The surface that this binder covers on Hfq, an RNA-binding protein from Burkholderiaceae, consists mostly of β-strands, with a loop and a little helix at the margins. Nonpolar and aromatic side chains lie there among polar ones. The binder is a helical miniprotein of 65 residues. Every structure described here is computed, and every statement about binding rests on a prediction rather than a measurement.

Target sequence: MQPKQSLPQNEFLNAARKERKRVEVYLVNGVRLTGSIASFDQFVVMLSSPGGGMQTIYKSAISTIQVQTAARQAGSSTRPPARDSRP

Starting binder sequence: SQLAAERAVAPVVQRWTALVQPGSPSSKRRLRRVFRRAMRRYRRNPMARRRLRSVFRLMMRYLSQ

Computed backbone of the complex, before any changes:
């Protein structure tokens, strides 16, 4: 079983949701997802995509989640260093 | 195991996610229907039930905003 996420990750997710920030979600299988946080709880994050799609992502499948910056939004495929709190 | 339960119910969670449409009055009703069906289907799998119940509460809370 993977470790539970810490309280700092919950604070990050809640702030990003309230501020309607776009986030990058890197999955443990290497997939990168982008969107805004619609809702989350202890186990899942609901991510809303600009195309109108909704994705429900298990936190256990997330490697890194961070706020998208203008430089990363320009379509870079590289995975920059995370600046958010991680579990 | 929790990871095994997550894998087992992932297709269900994906299907439920498509029902989450803010502003649709039928979204909650449809979500309740599939939730009840899933609770019967997984009656002998406590970890799957716990996972689906958590996701259901999350989706219902979101639709209630």

In the binder's first helix, Glu6 lies against target Tyr58 and hydrogen-bonds to target Ser60, while Val13 and Thr17 rest along the target strand running from Met54 to Tyr58. From the binder's third helix, Arg51, Val55, Leu58 and Tyr62 cover a neighbouring patch that includes target Phe43, Val44 and Met46. Each mutant is compared with the baseline, the best design so far, which at first is the starting sequence.

Introduced into the binder, the substitution of threonine 17 to isoleucine compromises the predicted affinity. The threonine touches target Met54 and Gln55 and hydrogen-bonds to target Thr56. Isoleucine keeps the branched shape but lacks the hydroxyl, so loss of that bond is a plausible cause. The mutant cannot be placed reliably on the target, which leaves its contacts unknown.

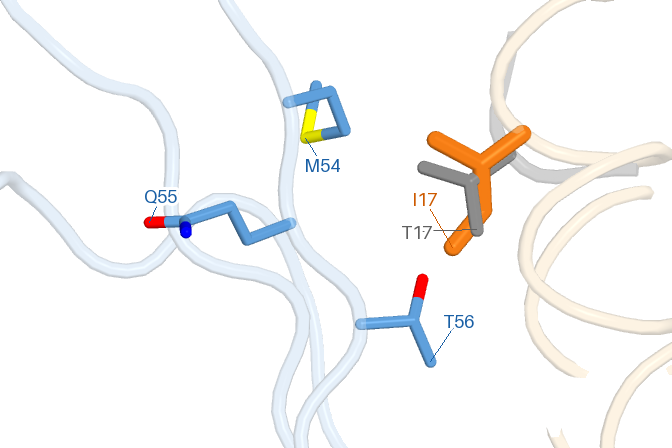
Threonine 17 (gray) to isoleucine (orange), overlaid on the baseline pose, with target Met54, Gln55 and Thr56 in blue. Here and below, any dashes link polar atoms that lie close in one sampled model; the text follows the consensus of the predictions, so the two can differ.

Changing glutamate 6 to isoleucine and threonine 17 to methionine likely disfavors complex formation. Neither new side chain can reproduce the first helix's hydrogen bonds to target Ser60 and Thr56. No dependable pose emerges, and either substitution could be responsible.

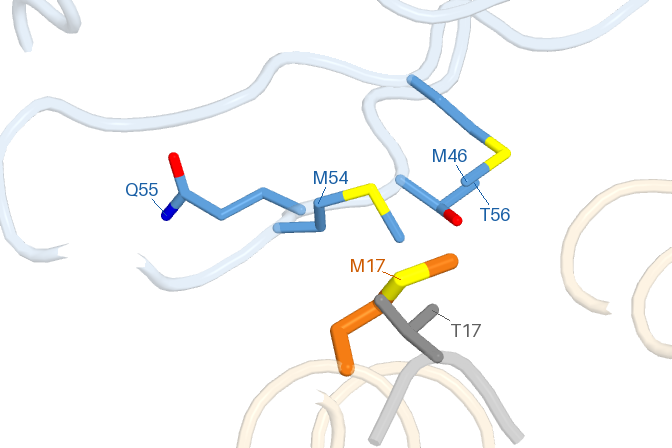
Threonine 17 to methionine, with target Met46, Met54, Gln55 and Thr56.

Valine 20 to serine weakens modelled binding to the target. This valine sits in a binder loop and has no persistent contact with Hfq, and the mutant's placement is uncertain, so the contacts do not explain the loss.

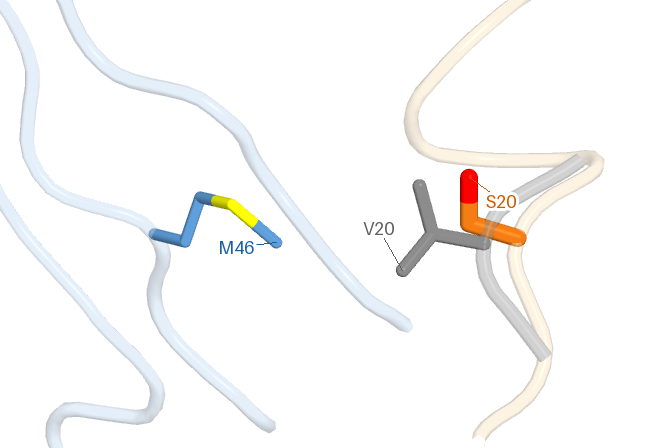
Valine 20 to serine, overlaid on the baseline pose, near target Met46.

Together, glutamine 2 to methionine and leucine 58 to phenylalanine likely make a looser binder than the baseline. Binder Gln2, at the start of the first helix, has no regular partner, whereas Leu58 nestles among target Ser39, Phe40, Asp41, Val44 and Met46. A rigid ring may be too bulky there, although a double mutant with no trustworthy pose cannot establish this.

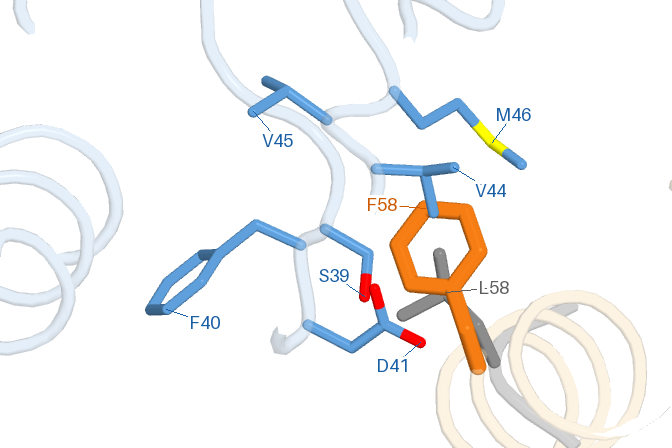
Leucine 58 to phenylalanine, among target Ser39, Phe40, Asp41, Val44 and Met46.

Once threonine 17 to glutamine and tyrosine 62 to asparagine are introduced, the predicted interaction weakens. Glutamine carries its polar group farther out than threonine and may miss target Thr56, while asparagine offers less surface than the ring that lies on target Ala38 and Met54. Both explanations are tentative, since the bound arrangement is unresolved.

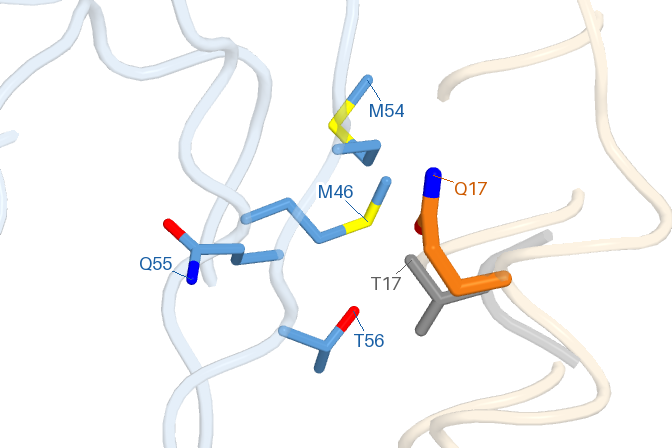
Threonine 17 to glutamine, overlaid on the baseline pose, with target Met54, Gln55 and Thr56.

The binder is next modified by tyrosine 62 to histidine, and its computed affinity holds about steady. Histidine meets the same target residues, Ala38 and Met54, and binder Pro22 gains a contact with target Gly52. A smaller aromatic ring apparently serves here, but it brings no clear advantage, and the baseline keeps tyrosine.

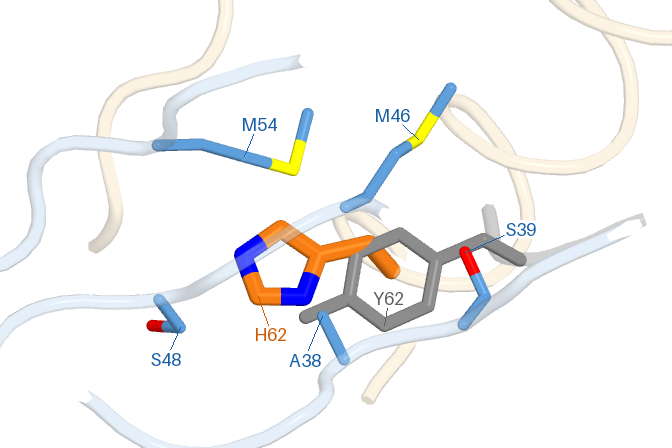
Tyrosine 62 to histidine, with target Ala38, Ser39, Met46 and Met54.

Introduced together, valine 55 to aspartate and tyrosine 62 to lysine give a lower expected affinity. The original side chains cover nonpolar groups, target Val44 for the valine and target Ala38 and Met54 for the tyrosine. Burying charges there would cost favorable interactions with water, which may be why no convincing complex is found.

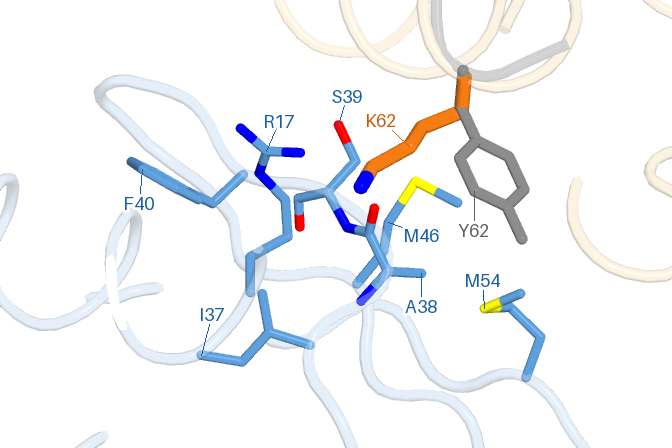
Tyrosine 62 to lysine, overlaid on the baseline pose, with target residues including Arg17, Ala38 and Met54.

The pairing of glutamate 6 to serine with leucine 58 to serine likely disfavors formation of the complex. Serine may be too short to reach target Ser60 as the glutamate does, and in place of the leucine it would bring a hydroxyl toward nonpolar target Val44 and Met46. The mutant's pose is doubtful, and the two effects cannot be separated.

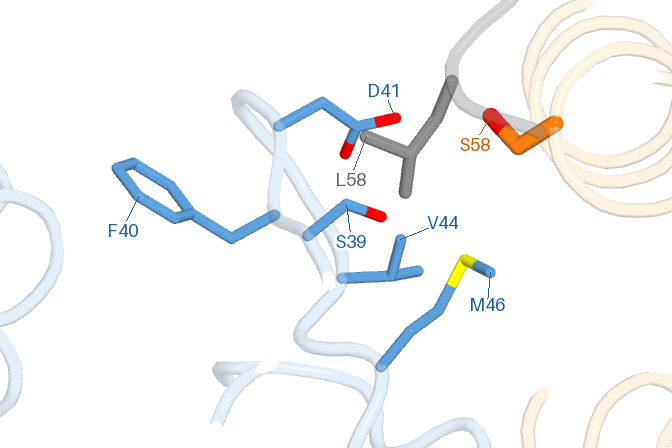
Leucine 58 to serine, among target Ser39, Phe40, Asp41, Val44 and Met46.

Glutamine 2 to asparagine, combined with threonine 17 to valine, weakens predicted binding. Valine nearly matches threonine in size and shape, yet this mutant also lacks a reliable pose. The result again suggests that the hydrogen bond to target Thr56 matters, although the change at binder position 2 may contribute.

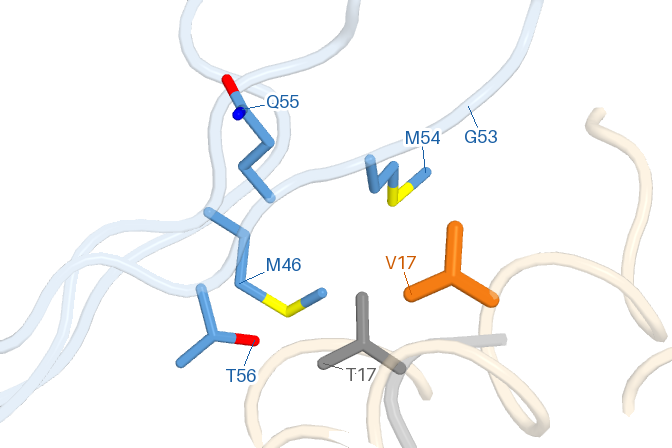
Threonine 17 to valine, with target Met46 and Gly53 through Thr56.

Valine 13 to isoleucine and valine 55 to isoleucine likely make a far tighter binder than the baseline. Each adds one methylene group. Binder residue 13, formerly against target Thr56 and Tyr58, now rests on Thr56 alone, and binder residue 55 trades target Val44 for Met46. Elsewhere, binder Gln2 reaches target Phe43 and binder Val20 reaches target Met54. The slightly larger side chains may seat both helices better, though neither can be credited alone. This mutant becomes the baseline.

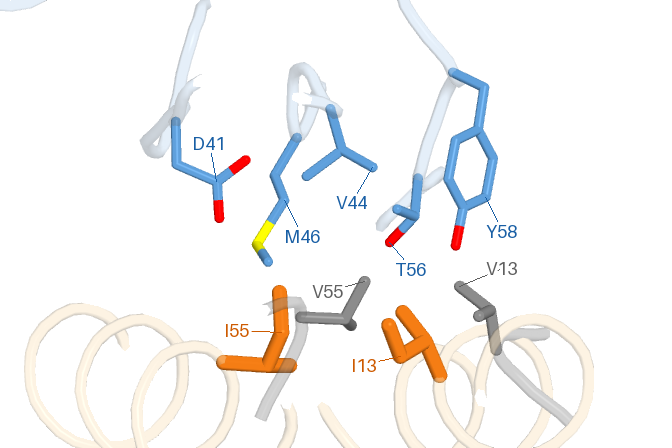
Valines 13 and 55 to isoleucine, with target Asp41, Val44, Met46, Thr56 and Tyr58.

Once glutamate 6 to aspartate and arginine 51 to lysine are introduced, the modelled interaction weakens. In the current baseline, the glutamate touches target Phe43 and Tyr58 and hydrogen-bonds to the latter, whereas the shorter aspartate only grazes Tyr58. Lysine keeps the arginine's contact with target Phe43 but loses its salt bridge to target Asp41. The binder shifts, its Ser54 bonding to that aspartate while its Gln2 and Val20 lose their contacts. Preserving charge evidently need not preserve geometry.

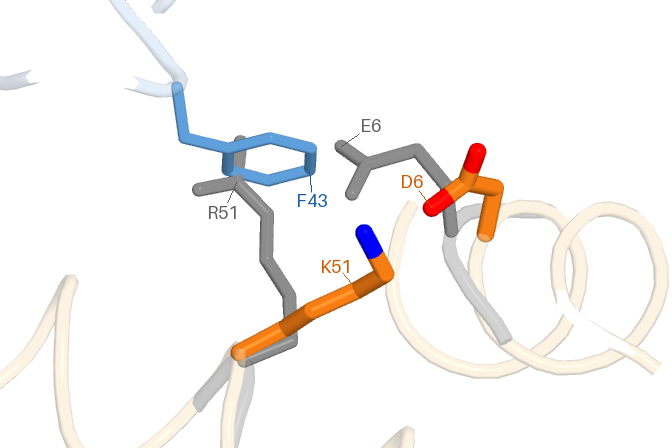
Arginine 51 to lysine and glutamate 6 to aspartate near target Phe43, with the earlier binder overlaid on the new pose.

When the binder is modified by leucine 58 to alanine, its predicted affinity rises. In this baseline the leucine touches target Ser39 and Met46, and alanine retains only Met46. The contacts alone do not account for the gain, but a small nonpolar side chain may let the helix settle more comfortably. That reading fits the earlier losses with bulky phenylalanine and polar serine, although both were parts of double mutants of the starting design. Ala58 is carried forward.

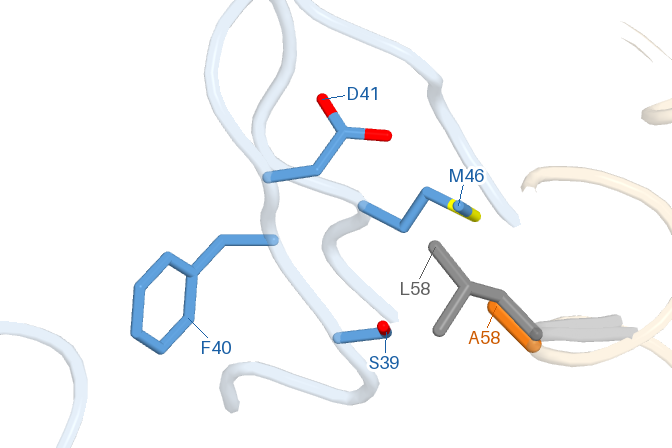
Leucine 58 to alanine, with target Ser39, Phe40, Asp41 and Met46.

Introduced into this baseline, glutamine 2 to aspartate and proline 22 to asparagine severely compromise the computed affinity. The glutamine lies on target Phe43 and the loop proline brushes target Gly52, but neither replacement holds a contact. A hydrogen bond from binder Gln14 to the backbone of target Thr56 also disappears. A short, charged side chain may suit the phenyl ring poorly, and removing proline may loosen the loop.

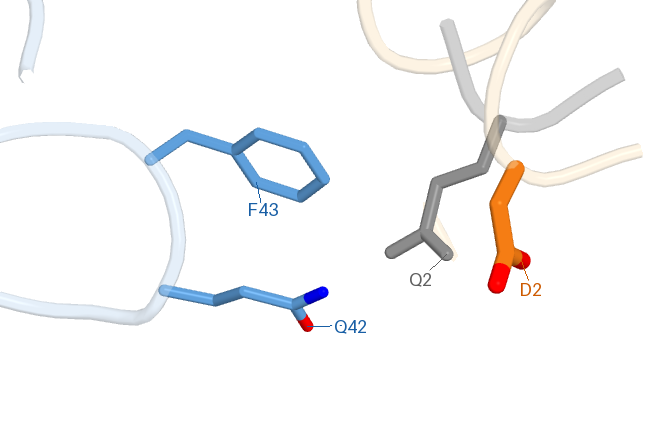
Glutamine 2 to aspartate, beside target Gln42 and Phe43.

Changing glutamate 6 to aspartate and isoleucine 55 to asparagine likely disfavors complex formation strongly. The aspartate keeps target Phe43 but loses target Tyr58, hydrogen bond included. Where the isoleucine presses on target Met46, asparagine only skims that residue and target Ser39 and Asp41. The binder moves, and its Leu3 and Arg7 replace its Gln2 and Arg51 against target Phe43. Shorter reach in one helix and poorer nonpolar packing in the other may both contribute.

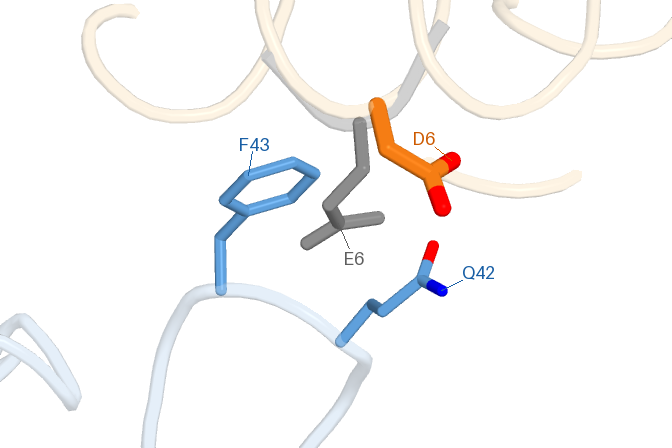
Glutamate 6 to aspartate near target Gln42 and Phe43, with the earlier binder overlaid on the new pose.

Isoleucine 13 to tyrosine greatly weakens predicted binding. The tyrosine still meets target Thr56, but binder Glu6 loses both its packing and its hydrogen bond with target Tyr58, and binder Thr17 parts from target Gln55. The large ring probably props the first helix away from the strand, disturbing contacts on either side.

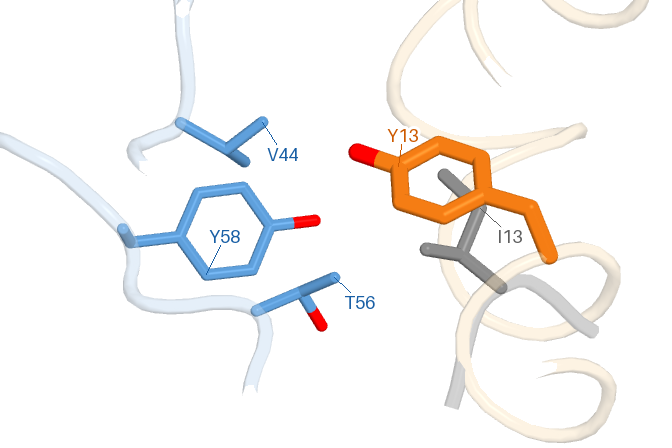
Isoleucine 13 to tyrosine, with target Val44, Thr56 and Tyr58.

Glutamine 21 to glutamate and arginine 51 to isoleucine likely make a tighter binder than the baseline. Binder residue 21, in a loop, has no lasting target contact in either form. The isoleucine gives up the salt bridge to target Asp41 but stays on target Phe43, a suitable partner for a hydrocarbon side chain. As the pose shifts, binder Ser54 hydrogen-bonds to target Asp41, and binder Ala10 leaves target Tyr58. Binder Glu6 leaves target Phe43, exchanges its earlier bond to target Tyr58 for one involving backbone, and bonds to target Ser60. The salt bridge thus appears dispensable, although the gain cannot be assigned to either substitution. Both are kept.

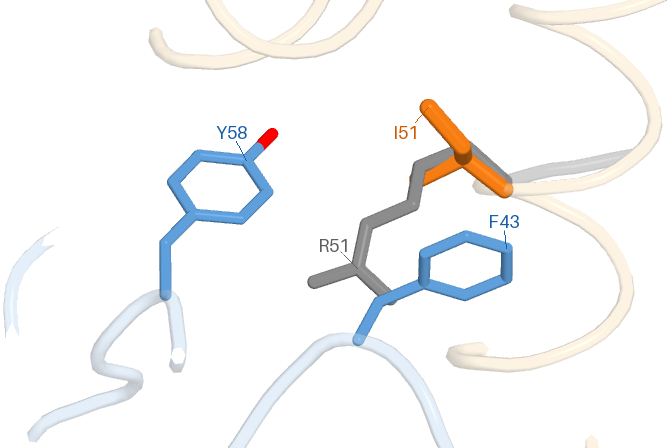
Arginine 51 to isoleucine near target Phe43 and Tyr58, with the earlier binder overlaid on the new pose.

This mutant is the best design overall, with a confidently modelled interface and far better predicted binding than the starting binder. It differs from the start at Ile13, Glu21, Ile51, Ile55 and Ala58.

Final binder sequence: SQLAAERAVAPVIQRWTALVEPGSPSSKRRLRRVFRRAMRRYRRNPMARRILRSIFRAMMRYLSQ

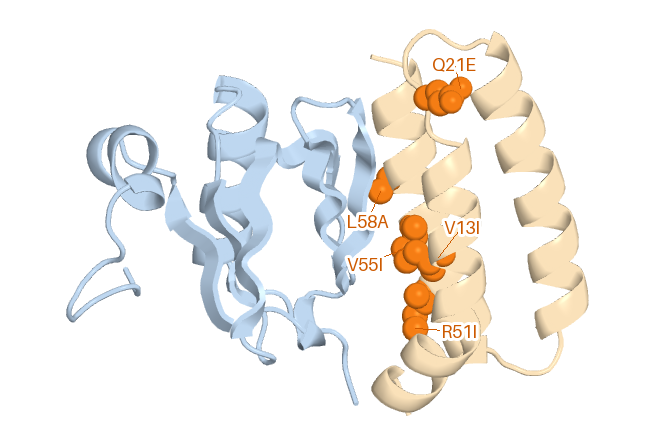
The whole final complex, with the target in pale blue, the binder in pale orange and the side chains that differ from the start as orange spheres.

The predictions favor a binder that combines well-placed hydrogen bonds with nonpolar side chains of modest size. In the first helix, they favor the reach of glutamate at position 6, toward target Tyr58 and Ser60, together with isoleucine at 13 and a hydrogen-bonding threonine at 17, both on target Thr56. Binder Gln2 and Ile51 share the ring of target Phe43.

Along the third helix, they favor serine at 54 to bond with target Asp41, isoleucine at 55 against target Val44, and a small alanine at 58. In the final model the latter two also make backbone hydrogen bonds with target Asp41 and Ser39, respectively, and binder Met59 covers target Met46. At binder position 62, either tyrosine or histidine suits target Ala38 and Met54.

The clearest changes to avoid in the binder are a bulky ring at 13, loss of threonine at 17, and serine at 20. On the less direct evidence of double mutants, the predictions also disfavor shortening Glu6, polar or charged residues at 55, phenylalanine or serine at 58, asparagine or lysine at 62, and aspartate at 2 combined with asparagine at 22.